Designing a minibinder for DndE

The target is the DNA sulfur modification protein DndE from Pseudomonadales.

Target sequence: MIDRIRLTATAKNQLITLKRKTGLQHYNSFCRHALCLSLANSSEIPPENLNFSGGLEIDWSTISGDTSSVLINLIYTAHKEQVISEEQLKTEITQHIHRGLSYLYNMSADEIIKKLERPLTH

Starting binder sequence: SAQERRNDKLTKILEFVVAIKLLIKDPANKKILDDLIAEARKYKNPTKEELKEVARKFYDALLKVRGEFPTPKKKPALNALLNYLRSVINA

Modelled complex:
């Protein structure tokens, strides 16, 4: 069972900036959308050693809510191996969230709000 | 609020459909989903019935394209998304 997801200090700062830039309140929504953005990209994630010093942890249940089964199965289908361990699943979630946060961080506030709330001001 | 929860559900549906679309190879099947994605993005603050109709349309479309998910690896992702959509339809 996936319990907690660790985020780097860089990812923590990206979340702080995303919250301030957009006015949106919830790290869990940023992390869920980040995961989905990364999963929608067919490119393999470059291997990186993540340094979690100075970061934060978020419960997987807070990120996933009632959608954990959808998210986990999307990860399984993106993974090349047919069977992956719980440890590898946690690593995949972590890598996808970090890549997706960097994607979100590089978007304009208007684009992020549009994707996360889908408000049409017109 | 109830409206905020509905907006969140629509956002989740769109996130999941965009991600699962990567598993679809046939351009005609991708277009079925792309057209529904574009339609769903037009909703601002959907009513309960509008959200259910969006979920029903995606449910029916995913059934039509289910042949894109033939393997034991891909089928659970399809089934999980169908179950989530059914929960929205039946809410």
């Amino acid at each position: 069972m996936i319990d907690r997801i660790r985020l780097t200090a860089t990812a923590k700062n990206q979340l702080i900036t995303l919250k301030r830039k957009t006015g949106l309140q919830h790290y869990n929504s940023f992390c869920r959308h980040a995961l989905c953005l990364s999963l929608a990209n067919s490119s393999e994630i470059p291997p990186e050693n993540l340094n979690f010093s100075g970061g934060l942890e978020i419960d997987w249940s807070t990120i996933s809510g009632d959608t954990s089964s959808v998210l986990i199965n999307l990860i399984y289908t993106a993974h090349k191996e047919q069977v992956i361990s719980e440890e590898q699943l946690k690593t995949e979630i972590t890598q996808h969230i970090h890549r997706g946060l960097s994607y979100l961080y590089n978007m304009s506030a208007d684009e992020i709000i549009k994707k996360l709330e889908r408000p049409l001001t017109h | 609020s109830a409206q905020e929860r509905r907006n969140d559900k629509l956002t989740k549906i769109l996130e999941f459909v965009v991600a699962i679309k990567l598993l679809i190879k046939d351009p005609a099947n991708k277009k079925i989903l792309d057209d529904l994605i574009a339609e769903a993005r037009k909703y601002k603050n959907p009513t309960k019935e509008e959200l259910k109709e969006v979920a029903r349309k995606f449910y029916d479309a995913l059934l039509k394209v289910r042949g894109e998910f033939p393997t034991p690896k891909k089928k659970p992702a399809l089934n999980a998304l169908l179950n989530y959509l059914r929960s929205v339809i039946n809410a």

Every structure and binding outcome described here is a computational prediction, not a measurement.

Is the variant that swaps binder Leu10 to Gln better, worse or the same as the starting design for binding the target?

Prediction: Worse. Leu10, in the binder's first helix, only grazes target Arg118, and the polar glutamine finds no lasting partner. Binder Lys74 gains a contact with target Thr77, but these small changes do not clearly explain the decline. The start remains the working design.

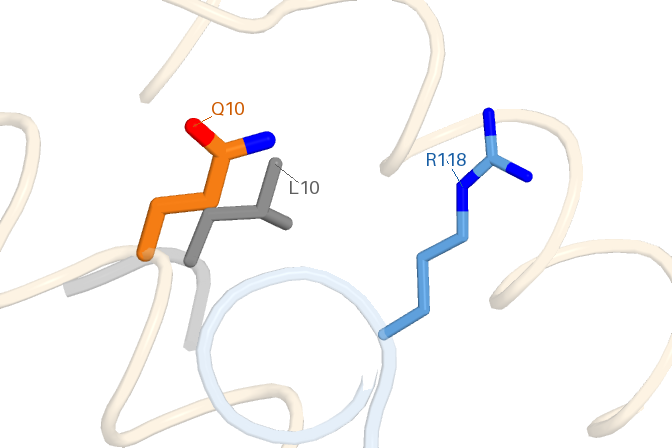
Leu10 to Gln near target Arg118, with the old side chain gray, the new one orange and target residues blue. Here and below, any dashes link polar atoms that lie close in one sampled model; a bond that most other predictions lack is treated as absent in the text.

Does swapping binder Val18 to Ile enhance binding?

Prediction: No, it reduces binding. Both side chains just brush target Ala40, while binder Thr11 loses its contact with target Leu116. The extra bulk may shift the first helix without adding useful packing. Valine stays.

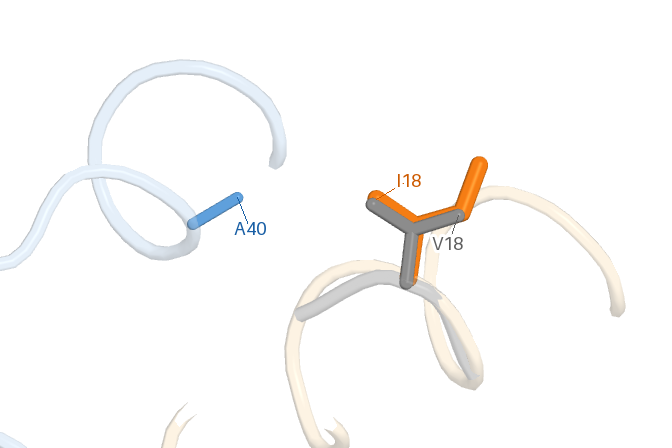
Val18 to Ile beside target Ala40.

How is the thermodynamic favorability of binding affected by swapping binder Lys73 to Glu?

Prediction: It drops sharply. Lys73, in the fourth helix, rests against target Thr77 and hydrogen bonds to the backbone of target His79 and Lys80. Glutamate is left with only a bond from its own backbone to Thr77. Its side chain cannot donate hydrogen bonds to backbone carbonyls as lysine's can, which probably contributes to the loss. Lysine is kept.

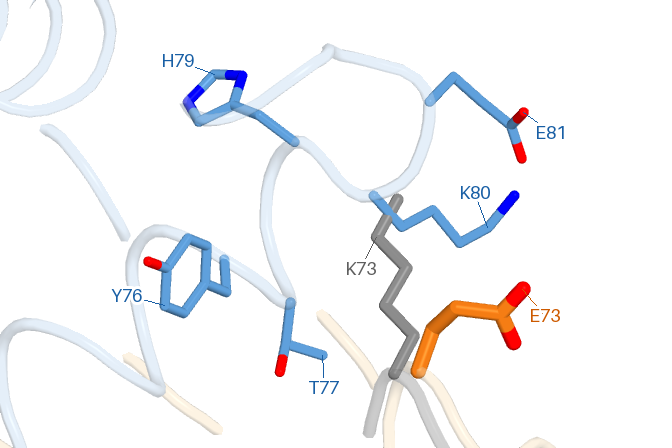
Lys73 to Glu with target Thr77, His79, Lys80 and their neighbors.

Does swapping binder Asn7 to Glu reduce affinity for the target?

Prediction: Yes, it reduces it. This first-helix position trades a faint contact with target Arg118 for one with target Glu117, and binder Thr11 again leaves target Leu116. Bringing two negative charges together may be the cost. The swap is dropped.

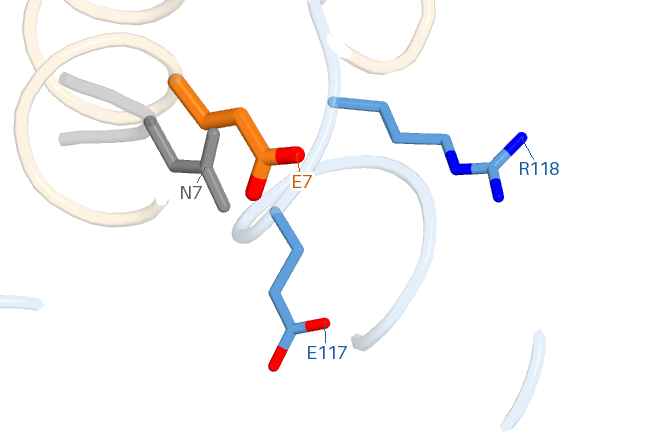
Asn7 to Glu near target Glu117 and Arg118.

With binder Phe16 to Lys and Ala19 to Val together, is binding better, worse or the same?

Prediction: Much worse. In the working design, Phe16 lies against target Cys36, Thr67, Val70 and Leu71, and Ala19 meets target Leu74. The variant cannot be placed reliably on the target, so its contacts are unknown. Burying a charge in this largely nonpolar patch is a plausible cause, but valine could also crowd the interface. Neither swap is kept.

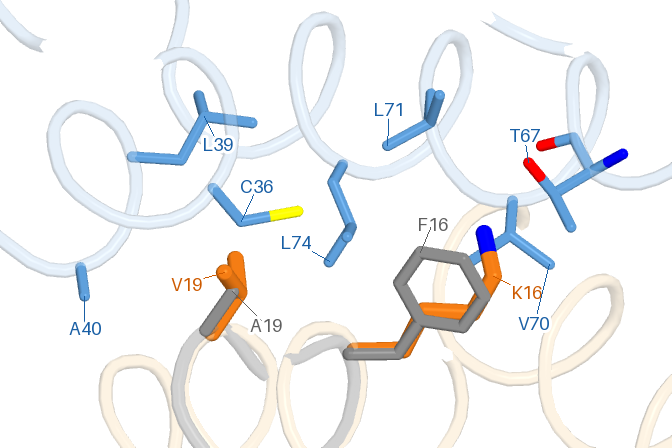
Phe16 to Lys and Ala19 to Val, laid onto the earlier design's pose, with target Cys36, Thr67, Val70, Leu71 and Leu74.

Does swapping binder Ala77 to Ser enhance binding?

Prediction: No, it weakens it. Serine keeps alanine's contact with target Asn73 and adds hydrogen bonds to that residue's backbone and to target Thr77. Nearby in the fourth helix, binder Lys73 loses its bond to the backbone of target Lys80. A hydroxyl gives up water to enter an interface, and the new bonds may not repay that cost. Alanine stays.

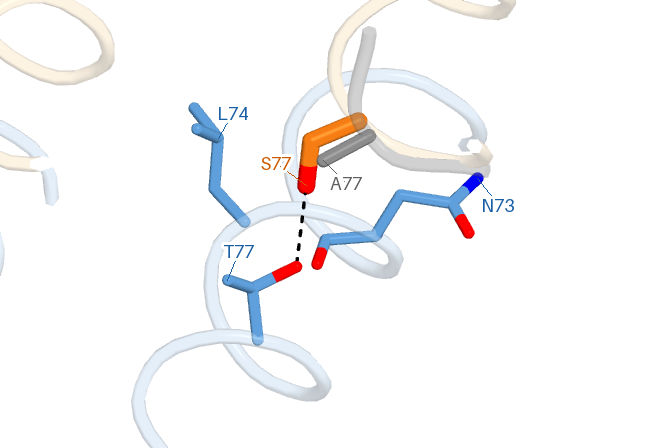
Ala77 to Ser with target Asn73, Leu74 and Thr77.

What happens to the favorability of binding with binder Leu14 to Trp and Lys44 to Asp?

Prediction: It falls steeply. Leu14, in the first helix, only skims target Arg118, whereas tryptophan reaches target His33 and Lys115. Loop position 44 has no stable partner as either lysine or aspartate. Binder Lys74 gains target Thr77, but binder Thr11 loses target Leu116, and binder Arg41 moves close to the like-charged target Arg118. The large ring may disturb the fit, though the two swaps cannot be separated. Both are discarded.

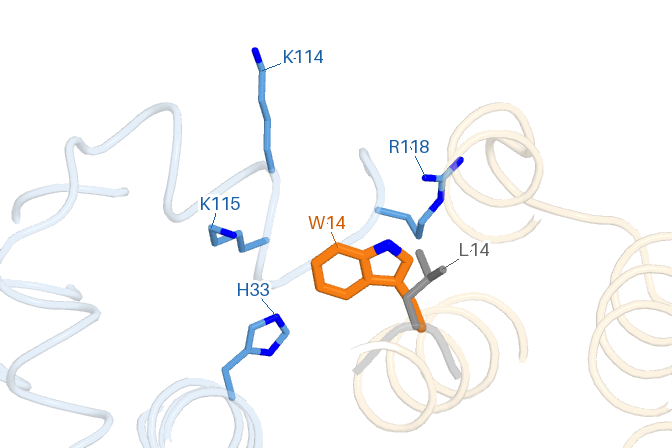
Leu14 to Trp with target His33, Lys114, Lys115 and Arg118.

Do binder Glu15 to Pro and Lys73 to Phe together reduce affinity?

Prediction: Yes, greatly. Glu15 normally forms a salt bridge with target Arg32, hydrogen bonds to target His33 and touches target Cys36. Proline lacks that charge and tends to bend a helix, while phenylalanine cannot make the side-chain hydrogen bonds of Lys73. No dependable bound arrangement emerges, and either swap could be responsible. The start is still the working design.

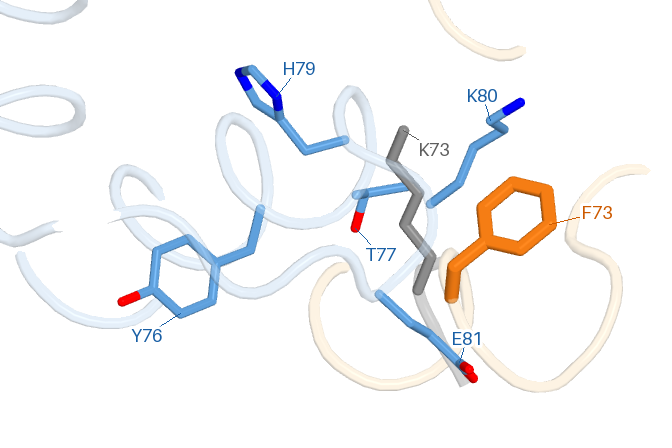
Lys73 to Phe with target Thr77, His79, Lys80 and their neighbors.

Is the variant with binder Lys44 to Glu better, worse or the same for binding?

Prediction: Better. Where lysine had no regular partner, glutamate reaches from the loop to form a salt bridge with target Arg118. That pairing likely outweighs the loss of the bond between binder Lys73 and the backbone of target Lys80. The earlier aspartate made no such bridge, perhaps because it is shorter or because Trp14 came with it. This variant becomes the working design.

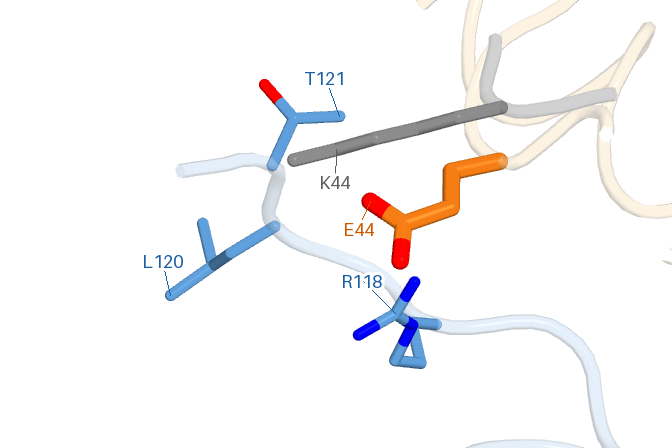
Lys44 to Glu with target Arg118, Leu120 and Thr121.

Does combining binder Lys12 to Arg with Ala19 to Thr enhance binding?

Prediction: No, it reduces binding greatly. Lys12, in the first helix, forms a salt bridge with target Asp66 and lies along target Thr67 and the like-charged Arg32. Arginine keeps all this and adds hydrogen bonds to Thr67 and the backbone of target Ser64. Thr19 adds target Leu39 to alanine's contact with Leu74, while binder Leu22 loses target Ser42. These mostly added contacts do not explain the result. Both variants with a branched residue at position 19 fare badly, which hints at limited room, but neither isolates that swap. The pair is dropped.

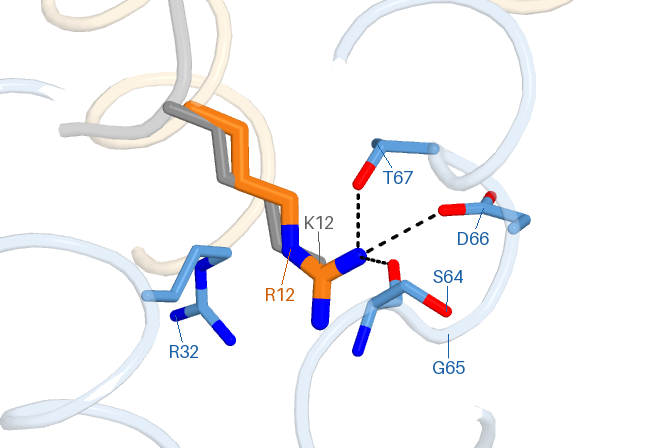
Lys12 to Arg with target Arg32, Ser64, Asp66 and Thr67.

How does swapping binder Phe16 to Leu affect the favorability of binding?

Prediction: It goes up. Leucine still covers target Thr67, Val70 and Leu71, though it no longer reaches Cys36, and binder Ala19 loses target Leu74. In return, binder Lys9 forms a salt bridge with target Asp66, the backbone of binder Tyr43 hydrogen bonds to target Arg118, and binder Leu81 meets target Val70. A smaller nonpolar side chain seems to let the surrounding surfaces settle together. Leu16 joins Glu44 in the working design.

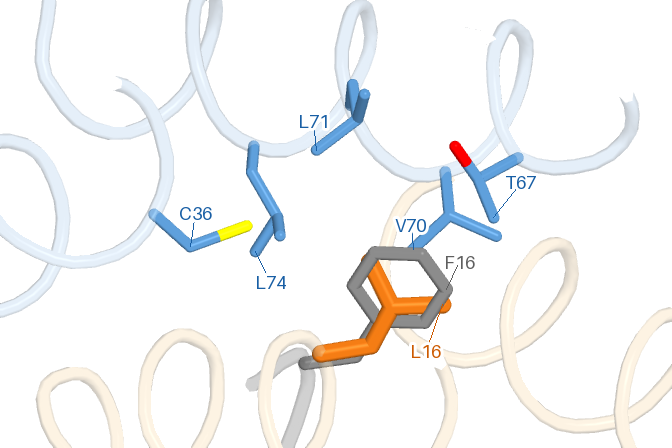
Phe16 to Leu with target Cys36, Thr67, Val70, Leu71 and Leu74.

Does swapping binder Lys12 to Ile lower affinity?

Prediction: Yes, it lowers it. Isoleucine removes the positive charge beside target Arg32 and touches both Arg32 and His33, and binder Thr11 also gains His33. However, position 12 loses target Thr67 and its salt bridge with Asp66. The hydrogen bonds from binder Tyr84 to target Asp66 and from binder Tyr43 to target Arg118 disappear too. Lysine's partnerships appear to be worth the nearby repulsion, and it stays.

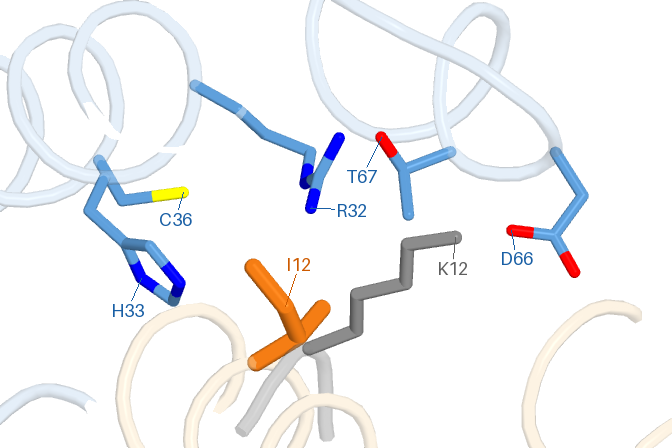
Lys12 to Ile with target Arg32, His33, Asp66 and Thr67.

Are binder Leu22 to Ala and Pro76 to Arg, taken together, better, worse or the same for binding?

Prediction: Better. In the first helix, Ala22 keeps leucine's contact with target Ala40 but gives up Ser42. In the fourth, Arg76 only grazes target Asn73, as proline did. Binder Ala19 now meets target Cys36, and binder Ala77 meets target Leu74. Less bulk at 22 could allow a closer fit, and removing proline could steady the helix, but neither swap can be credited alone. Both enter the working design.

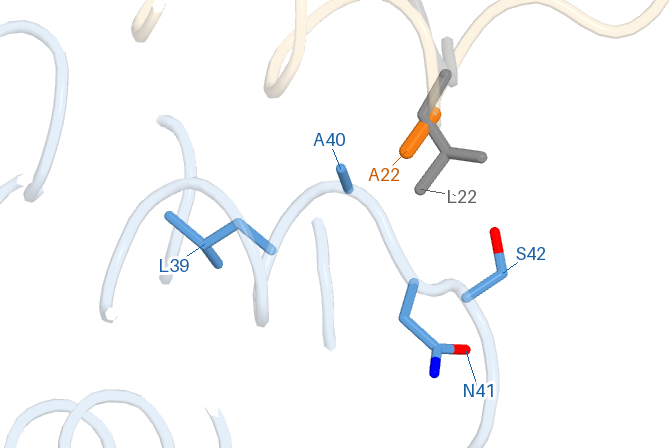
Leu22 to Ala with target Leu39, Ala40, Asn41 and Ser42.

Does swapping binder Pro46 to Ile enhance binding?

Prediction: No, binding is essentially unaltered. Neither side chain engages the target from this loop position, which probably explains the indifference. Binder Asp8 comes near the like-charged target Glu117 without evident cost. The working design keeps proline.

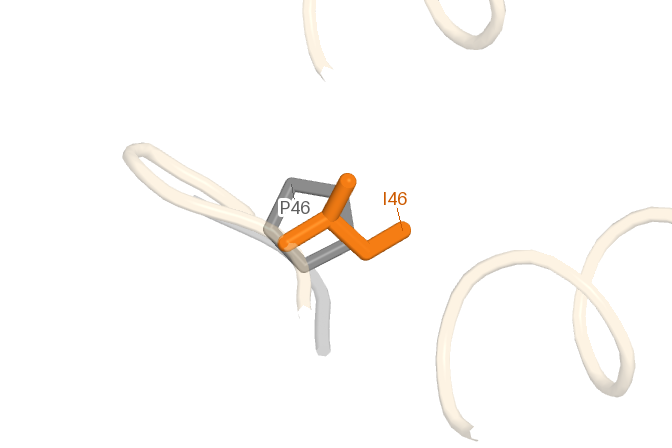
Pro46 to Ile, with no target residue close enough to be drawn.

How is the favorability of binding affected by swapping binder Leu16 to Met?

Prediction: It is about the same. Methionine maintains the contacts with target Thr67 and Val70 but not Leu71. Being nonpolar and close to leucine in size, it appears to fill the patch about as well. Leucine is retained.

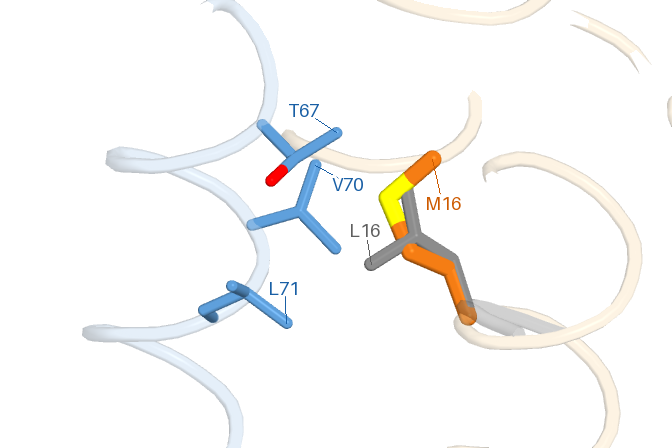
Leu16 to Met with target Thr67, Val70 and Leu71.

Does swapping binder Ala77 to Arg reduce affinity?

Prediction: Yes, by a wide margin. Alanine sits against target Asn73 and Leu74. Arginine keeps Asn73 and hydrogen bonds to the backbone of target Asn73 and Tyr76, but loses Leu74, while binder Leu23 parts from target Thr77. As with serine, added hydrogen bonds bring no benefit, suggesting that this spot suits a small nonpolar side chain. The swap is discarded.

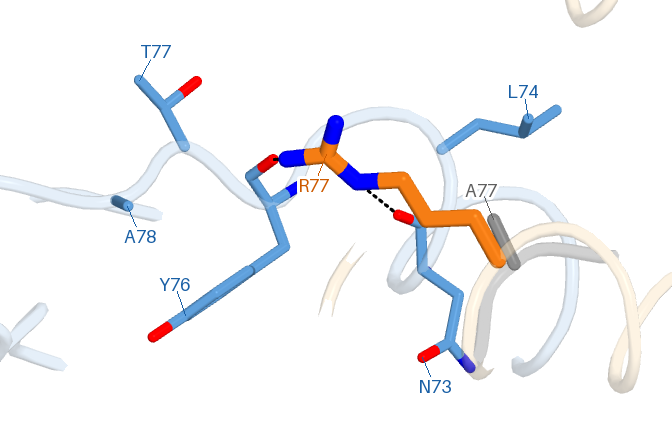
Ala77 to Arg with target Asn73, Leu74, Tyr76 and Thr77.

The best design overall carries Phe16 to Leu, Leu22 to Ala, Lys44 to Glu and Pro76 to Arg. It is predicted to bind far better than the start, with a confidently modelled interface.

Final binder sequence: SAQERRNDKLTKILELVVAIKALIKDPANKKILDDLIAEARKYENPTKEELKEVARKFYDALLKVRGEFPTPKKKRALNALLNYLRSVINA

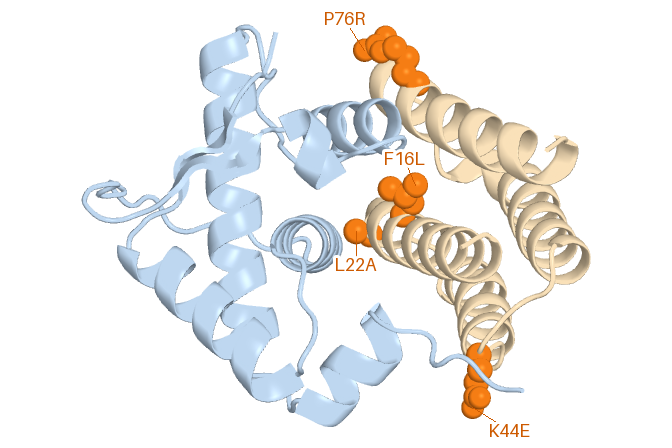
The whole final complex, with the target pale blue, the binder pale orange and the side chains that differ from the start as orange spheres.

For this target, the predictions favor a close, largely nonpolar fit between the binder's first and fourth helices and target Cys36, Thr67, Val70, Leu71, Leu74 and Thr77. Binder position 16 does best with leucine or methionine, and position 77 with alanine. Binder Ala19, Ile20, Leu23, Ala80, Leu81 and Tyr84 complete that surface. Ala22 and Arg76 are favored as a pair.

Around this core, the modelled interface pairs binder Asp8 and Glu15 with target Arg32, and binder Lys9 and Lys12 with target Asp66, while binder Lys73 lies against target Thr77. Glutamate is favored at binder position 44, although its salt bridge to target Arg118 is not among the final design's contacts.

The predictions discourage polar or large residues at binder position 77, glutamate at 7 or 73, glutamine at 10, and isoleucine at 12 or 18. Lysine at 16, proline at 15, tryptophan at 14 and branched residues at 19 are also suspect, though each is tested only alongside another swap.